# Antibody mutants against a UPF0033 domain-containing protein

The binder, an antibody Fv, covers the N-terminal loop and neighbouring strands of a UPF0033 domain-containing protein from the TACK group of archaea. All structures and changes in binding described here are computed, not measured.

Target sequence: MSSLKIYKELDLTSSSCAGPIGELSSVIDELRDGEAVKVILGDEATKKDITLWSKKKGLKIVQESQEGSKYVLLISK

Starting Fv: VH: QVQLQESGPGLVKPSQTLSLTCSFSGFSLSEEYYEVGWIRQPSGKGLEWLAYIDWDDDTGYNPSLKSRLTISKDTSKNQVSLKITSVTAADTAVYFCARIGIFPLDYWGQGTLVTVSS VL: DIQMTQSTSSLSASVGDRVTITCRASQRIISNLAWYQQKPGKAVKLLIYSASTLQSGVPSRFSGSGSGTDYTLTISSLQQEDFATYFCQQTYSDTVTFGQGTKLEIK

Predicted complex (target, then binder):
């Protein structure tokens, strides 16, 4: 079945700029084709940083959404 | 516009083979990374997954039915077919085909009723 | 196999009501959950995937939430066209499983 599977959820709402990218990078190394990580972020500035980093790394942001006041990204390879 | 439509025999006698065809448009199994799956629903009951086939001829089957199921595709005709051997009254259901993309089962057909009866 | 349980098989509500439908997985599924709407004789519609993400073209009165094993579909202000049967599906494993369905009926 080739539909996108969420491999891991990362709650990065309390992390600094360097912290979120480090945690995300480690999870990205574990991803297989067809998998995504669900990333939960507390502010728009961190979302922008993660988005730019993901683009630089050649990753895909499959979906953006909000859960209440939090920003949610689905990121895949 | 993605569309799928099931066709089937309507009535099948016990012990025979049930053959179903899913005809679809708006996407391709030869040029795009999609799958087509089959789901059935007996009257007044829940949904039961049957099988899928992907763009690369990889298949998956419901383990409880696997010995009786065969899924195949004809990409030039945009068709996916399902065969169920040795049918019984328990195989009476509405049969749906659906597309599997990056997101699960995003488009479904309207369903076709198949009745297994003497 | 991952069993999906919708404990409520039937629910009565009126137009304008806020409705919540629940779905429980037999193990953690990490937001790998979809919601579907079924009306008799019509194509089933995908409403929500990845637990909380609205499919394109789905009205914003639909929302999904949950984590781990417990997930919900909410309709914030019920419309006439929303009377239907709703199914959840886990997408975590290669073996597809659905909840039993919750029929939403007009009161």
């Amino acid at each position: 079945m080739s539909s996108l599977k969420i491999y891991k959820e990362l709650d990065l709402t309390s992390s600094s700029c360097a912290g979120p990218i480090g945690e995300l990078s480690s999870v990205i190394d574990e991803l297989r084709d067809g998998e995504a990580v669900k990333v939960i972020l507390g502010d728009e500035a961190t979302k922008k940083d993660i988005t730019l980093w993901s683009k630089k790394k050649g990753l895909k942001i499959v979906q953006e959404s909000q859960e209440g006041s939090k920003y949610v990204l689905l990121i895949s390879k | 516009q993605v569309q799928l439509q099931e066709s089937g025999p309507g009535l099948v006698k016990p012990s025979q083979t049930l053959s179903l065809t899913c005809s679809f448009s708006g996407f391709s199994l030869s040029e795009e990374y999609y799958e087509v799956g089959w789901i059935r629903q007996p009257s007044g009951k829940g949904l039961e997954w049957l099988a899928y086939i992907d763009w690369d001829d990889d298949t998956g089957y419901n383990p409880s039915l696997k010995s009786r199921l065969t899924i195949s595709k004809d990409t030039s005709k945009n068709q996916v077919s399902l065969k169920i051997t040795s049918v019984t009254a328990a195989d009476t259901a509405v049969y749906f085909c659906a597309r599997i993309g990056i997101f699960p089962l995003d488009y479904w057909g309207q369903g076709t009723l198949v009745t297994v009866s003497s | 196999d991952i069993q999906m349980t919708q404990s409520t098989s039937s629910l009565s509500a009126s137009v304008g009501d806020r409705v919540t439908i629940t779905c429980r997985a037999s193990q953690r599924i990490i937001s790998n959950l979809a919601w579907y709407q079924q009306k008799p004789g019509k194509a089933v519609k995908l409403l929500i995937y990845s637990a909380s993400t609205l499919q394109s073209g789905v009205p914003s009165r639909f929302s999904g939430s949950g984590s781990g094993t417990d997930y919900t579909l909410t309709i914030s202000s019920l419309q006439q066209e929303d009377f239907a049967t709703y199914f959840c599906q886990q997408t975590y494993s290669d073996t597809v499983t659905f909840g039993q369905g919750t029929k939403l009926e007009i009161k």

Binder residues carry the prefix VH or VL, and unprefixed residues belong to the target. Numbering is sequential along each chain. Initially, VH holds the loop from M1 to L4, while VL lies mainly across K5, I6, K8, E9, K38, Q63 and E67. Each mutant is compared with its parent sequence, the best design up to that point.

## 1. VH F103I and VL S31Q

VH F103, in CDR-H3, grazes S3, and VL S31, in CDR-L1, hydrogen-bonds to E9 and K38. The mutant is predicted to perform on par with the parent sequence, which is retained.

VH I103 has no stable contact. VL Q31 rests against both charged residues but bonds only to K38, while backbone bonds appear from VH G101 to S3 and VL S50 to K38. Gains and losses may cancel.

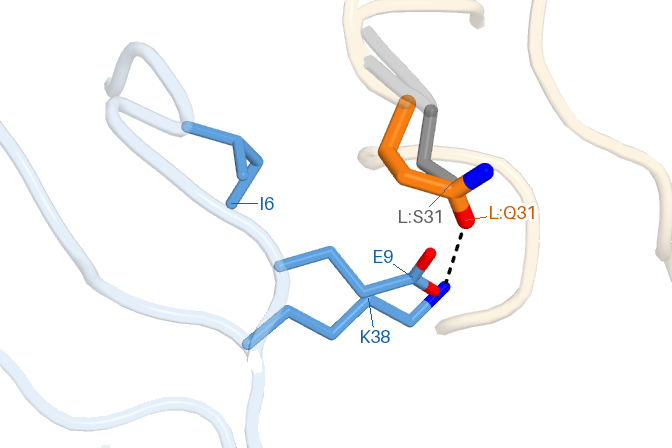
VL S31Q is shown with the old side chain gray, the new one orange, and target residues I6, E9 and K38 blue. These views use one predicted model apiece and draw its polar contacts as dashes; the discussion ignores those that don't recur across predictions.

## 2. VH E35D, G101S and F103Y

VH E35, in CDR-H1, lies against M1 and S2 and hydrogen-bonds to the S2 backbone and side chain. In CDR-H3, VH G101 skims S2 and S3, and VH F103 skims S3. The predicted consequence is strengthened binding, and all three mutations are carried forward.

VH D35 keeps the glutamate's contacts, VH S101 forms a backbone-to-backbone bond with S3, and VH Y103 remains peripheral. The shorter acid and the backbone pairing may hold the loop more snugly, although their contributions are not separated here.

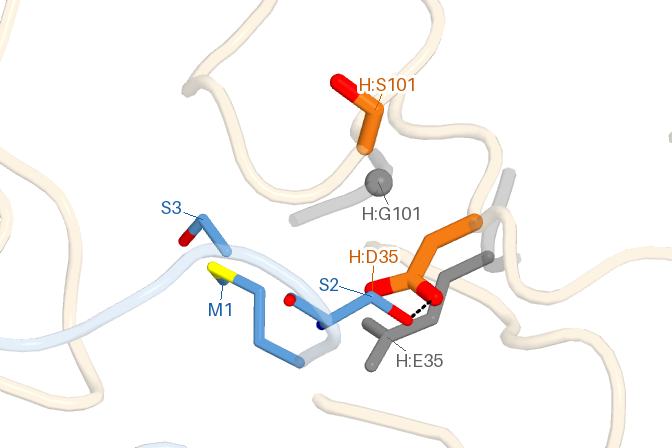
VH E35D and G101S are shown with target residues M1, S2 and S3.

## 3. VH W55S and VL N32R

VH W55, in CDR-H2, brushes S2. VL N32, in CDR-L1, sits against I6 and hydrogen-bonds to its backbone. In the calculations, the pair appears to compromise binding severely and is discarded.

No reliable bound structure emerges. Arginine may be too long to replace the amide's backbone bond, and it brings positive charge near K5, K8 and K38. Losing the tryptophan could also matter.

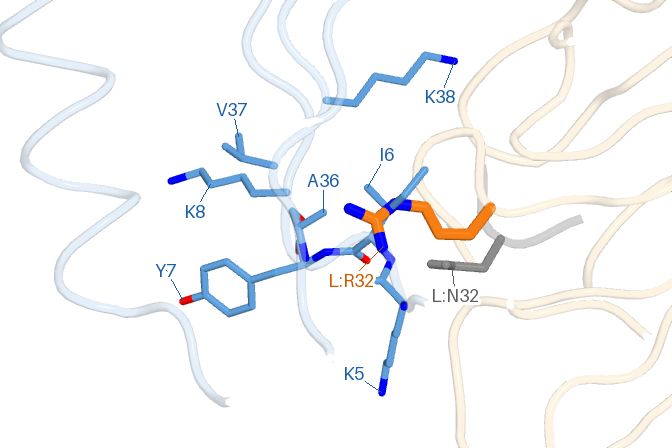
VL N32R is overlaid on the parent pose near target residues including K5, I6, K8 and K38.

## 4. VL Y49N

VL Y49, a framework residue, makes only marginal contact with Q63 in the parent sequence. The mutant is predicted to perform far worse and is not kept.

Its placement on the target is uncertain, and so light a contact does not explain the loss. The ring may help support neighbouring binder loops in this sequence.

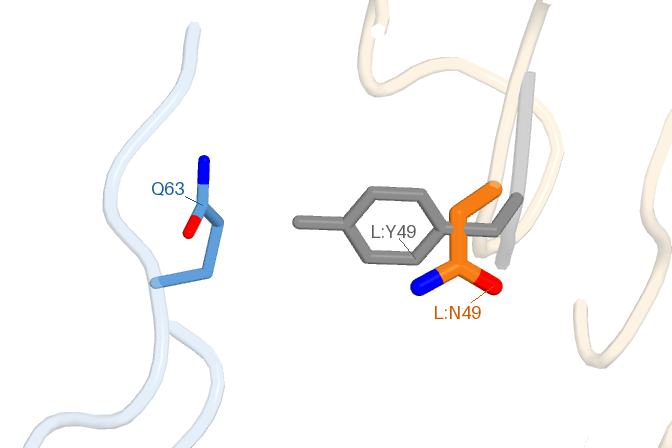
VL Y49N is overlaid on the parent pose beside target residue Q63.

## 5. VH D35E and I100D

VH D35 contacts M1 and hydrogen-bonds to S2, while VH I100, in CDR-H3, lies against M1 and S3. The computed consequence is greatly weakened binding, so the parent sequence stands.

The new contacts cannot be assigned reliably. Because the starting complex accommodates VH E35, suspicion falls more on VH I100D, which would place a charge against the nonpolar side chain of M1.

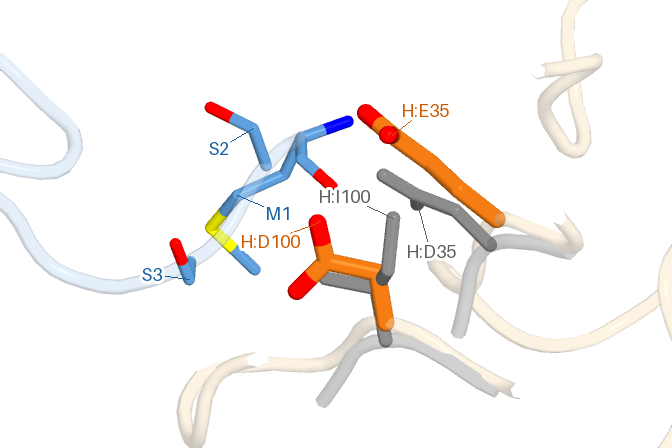
VH D35E and I100D are shown with target residues M1, S2 and S3.

## 6. VH I100W and VL S31T

VH I100 nestles against M1 and S3, and VL S31 hydrogen-bonds to E9. As modelled, the mutations appear to compromise binding, and neither is kept.

The binding mode is unresolved. Tryptophan may crowd M1, or threonine's extra methyl group may disturb the bond to E9.

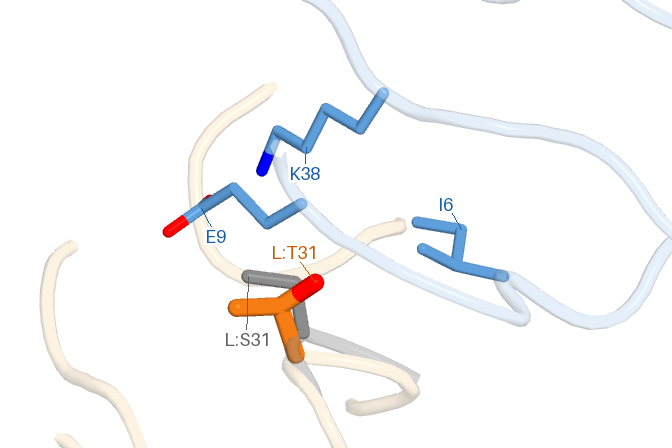
VL S31T is shown with target residues I6, E9 and K38.

## 7. VH Y34V

VH Y34, in CDR-H1, lightly touches S2. The mutant is predicted to perform better than the parent sequence and replaces it.

VH V34 touches S2 just as lightly, so direct contacts do not explain the gain. A smaller, β-branched residue may favor a loop shape that positions the adjacent VH D35.

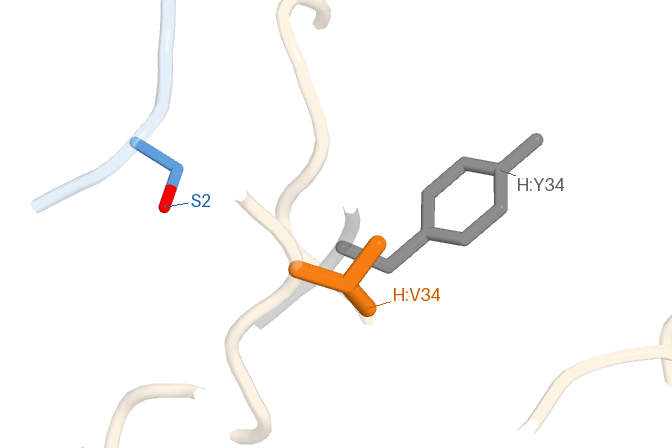
VH Y34V is shown beside target residue S2.

## 8. VH D35I and Y103L

VH D35 contacts M1 and bonds to the backbone and hydroxyl of S2, whereas VH Y103 only grazes S3. The expected consequence is much weaker binding, and both mutations are dropped.

VH I35 still meets M1 but loses S2, and VH L103 stays peripheral. VH I102 gains packing against L4, while VH S101 loses its backbone bond to S3. Isoleucine's side chain cannot hydrogen-bond, which probably accounts for much of the loss.

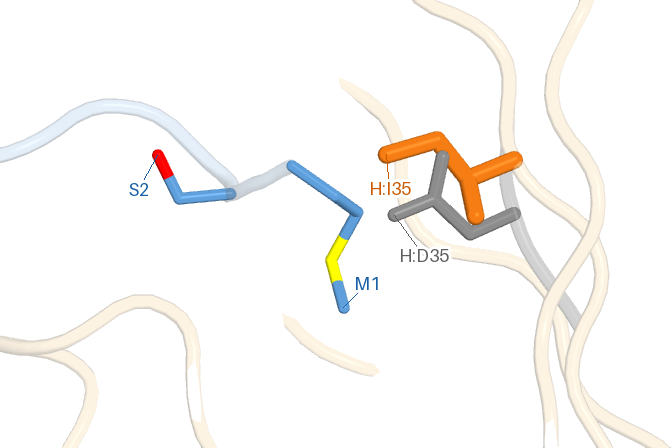
VH D35I is shown with target residues M1 and S2.

## 9. VH Y33G and VL Y49N

VH Y33, in CDR-H1, bonds to S2 through its backbone, and VL Y49 now hydrogen-bonds to Q63. In the calculations, the pair appears to boost binding greatly, and this mutant becomes the parent sequence.

VH G33 only brushes S2, VL N49 keeps the Q63 bond, and VL S50 loses its packing against I6. These contacts do not explain the improvement. Since VL Y49N alone is strongly unfavorable in mutant 4, glycine may relieve strain in CDR-H1, or the asparagine's effect may depend on the changes at VH 33 and 34.

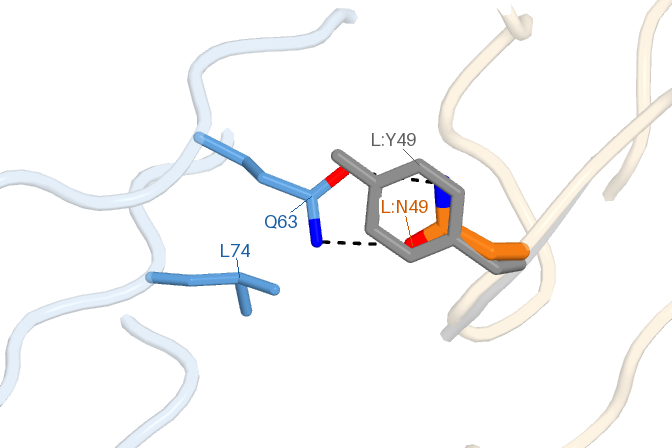
VL Y49N is shown with target residues Q63 and L74.

## 10. VH S101D, VH I102V and VL Y92F

VH S101 and I102 pair with the backbones of S3 and L4, respectively, and VH I102 also leans on L4. VL Y92, in CDR-L3, lies against K5. The mutant is predicted to perform far worse than the parent sequence and is set aside.

The VH contacts persist, but VL F92 scarcely reaches K5. Looser packing there, or the cost of shielding VH D101 from water, could be responsible.

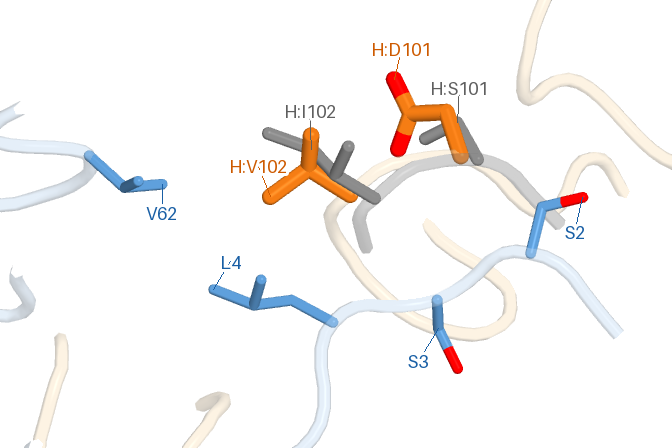
VH S101D and I102V are shown with target residues S2, S3, L4 and V62.

## 11. VH G33S, VH I102L and VL S52N

VH G33 skims S2, and VH I102 holds L4 through packing and a backbone bond. VL S52, in CDR-L2, hydrogen-bonds to S65 and E67 and rests against the latter. The modelled consequence is weakened binding, so the parent sequence is unchanged.

All these contacts survive, leaving the loss unexplained. Subtle differences in side-chain fit or loop flexibility may contribute.

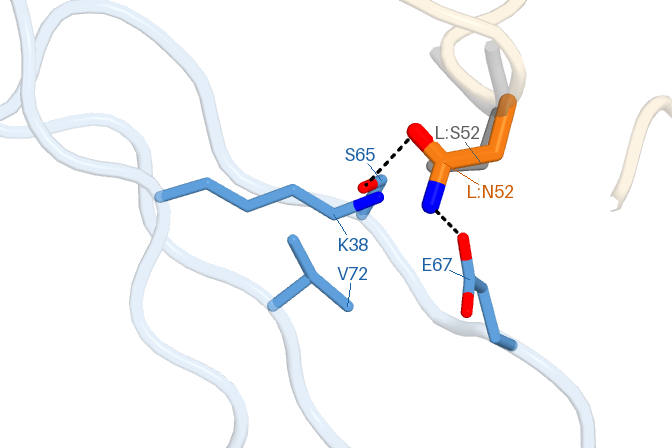
VL S52N is shown with target residues K38, S65, E67 and V72.

## 12. VH D35G, VH Y52N and VL N49H

VH D35 grips M1 and S2, VH Y52 in CDR-H2 flanks M1 and bonds to its backbone, and VL N49 bonds to Q63. As computed, the combination appears to compromise binding severely and is rejected.

VH G35 barely reaches S2, VH N52 has no lasting contact, and VL H49 only brushes Q63 and L74. VL I30, S31 and V96 lose interactions with E9, K38 and M1, respectively. New bonds from VH Y103 to Q63 and VL S52 to K38 apparently cannot offset the loosened hold on the N-terminus.

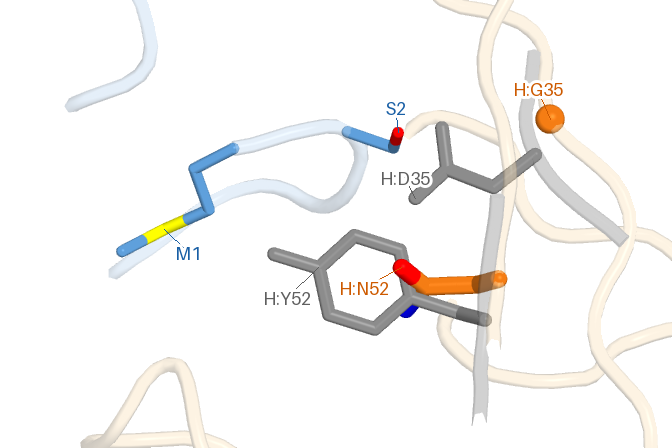
VH D35G and Y52N are shown with target residues M1 and S2.

## 13. VH D35E

VH D35 sits against M1 and S2 and hydrogen-bonds to the latter. The glutamate mutant is predicted to perform worse than the parent sequence, so aspartate stays.

VH E35 makes the same contacts, and the VH G33 backbone gains a bond to S2. With charge unchanged, the likely penalty is fitting a longer, more flexible side chain into the same site. This suggests that VH E35D contributes to the gain in mutant 2.

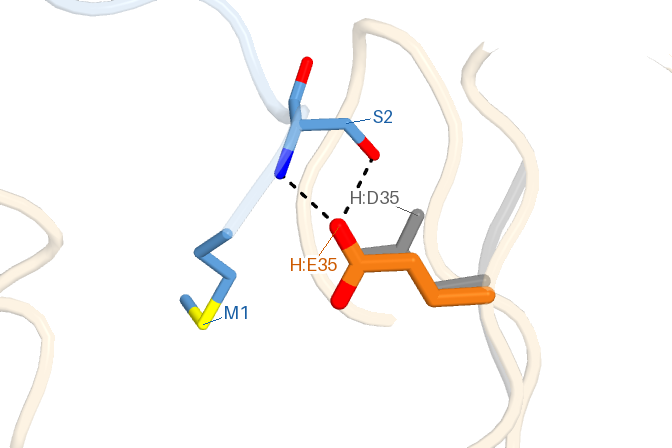
VH D35E is shown with target residues M1 and S2.

## 14. VH P104G and VL N49Y

VH P104, in CDR-H3, rests against S3, and VL N49 hydrogen-bonds to Q63. The predicted consequence is sharply weakened binding, and neither mutation is retained.

Both new residues make only glancing contact. VH S101 loses its backbone bond to S3, although VL N32 gains packing against K5. Replacing rigid proline with glycine may loosen CDR-H3, but the tyrosine could share responsibility.

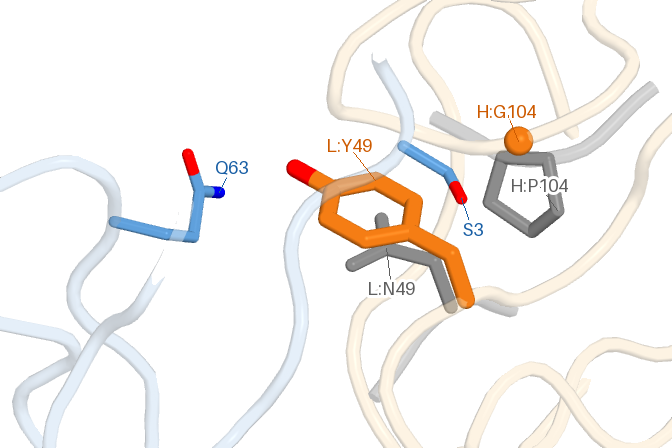
VH P104G and VL N49Y are shown with target residues S3 and Q63.

## 15. VL N32F and N49Y

VL N32 lies against I6 and bonds to its backbone, while VL N49 bonds to Q63. In the predictions, the pair appears to compromise binding heavily and is not adopted.

No dependable pose is obtained. Phenylalanine cannot replace the amide's bond to I6 and may be too bulky, though its effect cannot be separated from that of VL N49Y.

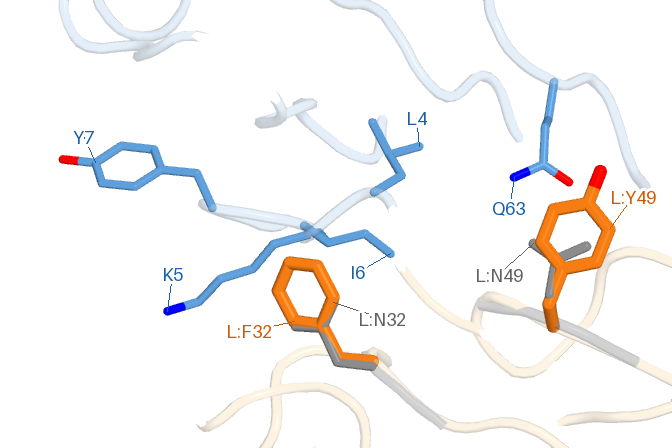
VL N32F and N49Y are overlaid on the parent pose with target residues L4 to Y7 and Q63.

## What the target wants from a binder

The best design is mutant 9, predicted to bind far better than the starting Fv and with a confidently modelled interface. It carries VH Y33G, Y34V, E35D, G101S and F103Y, together with VL Y49N.

Final Fv: VH: QVQLQESGPGLVKPSQTLSLTCSFSGFSLSEEGVDVGWIRQPSGKGLEWLAYIDWDDDTGYNPSLKSRLTISKDTSKNQVSLKITSVTAADTAVYFCARISIYPLDYWGQGTLVTVSS VL: DIQMTQSTSSLSASVGDRVTITCRASQRIISNLAWYQQKPGKAVKLLINSASTLQSGVPSRFSGSGSGTDYTLTISSLQQEDFATYFCQQTYSDTVTFGQGTKLEIK

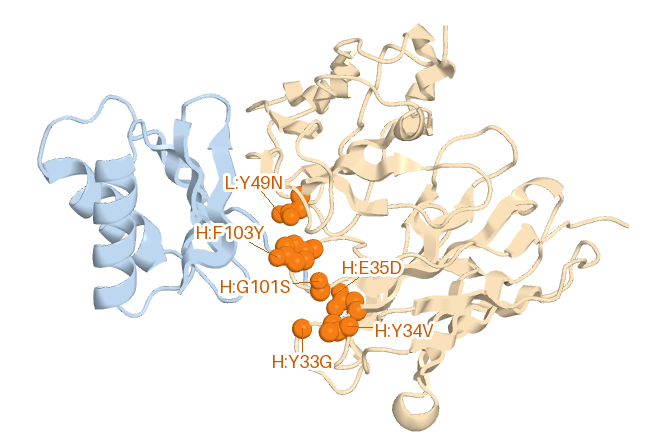
The final complex is shown with the target pale blue, the binder pale orange, and side chains that differ from the start as orange spheres.

The predictions favor a close grip on the N-terminal loop. VH W49, Y52 and I100 and VL V96 surround M1 with aromatic and aliphatic side chains. A short acid at VH 35 bonds to S2, with aspartate preferred over glutamate. VH S101 and I102 pair with the backbone of S3 and L4, probably supported by VH P104. Nearby, valine is favored over tyrosine at VH 34.

Further along the target, the favored design uses compact polar side chains: VL N32 for the I6 backbone, VL S31 for E9 and K38, and VL S52 for S65 and E67. VL I30, T53 and Y92 add packing. VL N49 bonds to Q63, but its only favorable showing comes alongside VH G33 and V34.

The predictions argue against removing the acid at VH 35, placing charge or bulk at VH 100, enlarging VL 32, or introducing glycine at VH 104, although each of these warnings rests on combined mutations.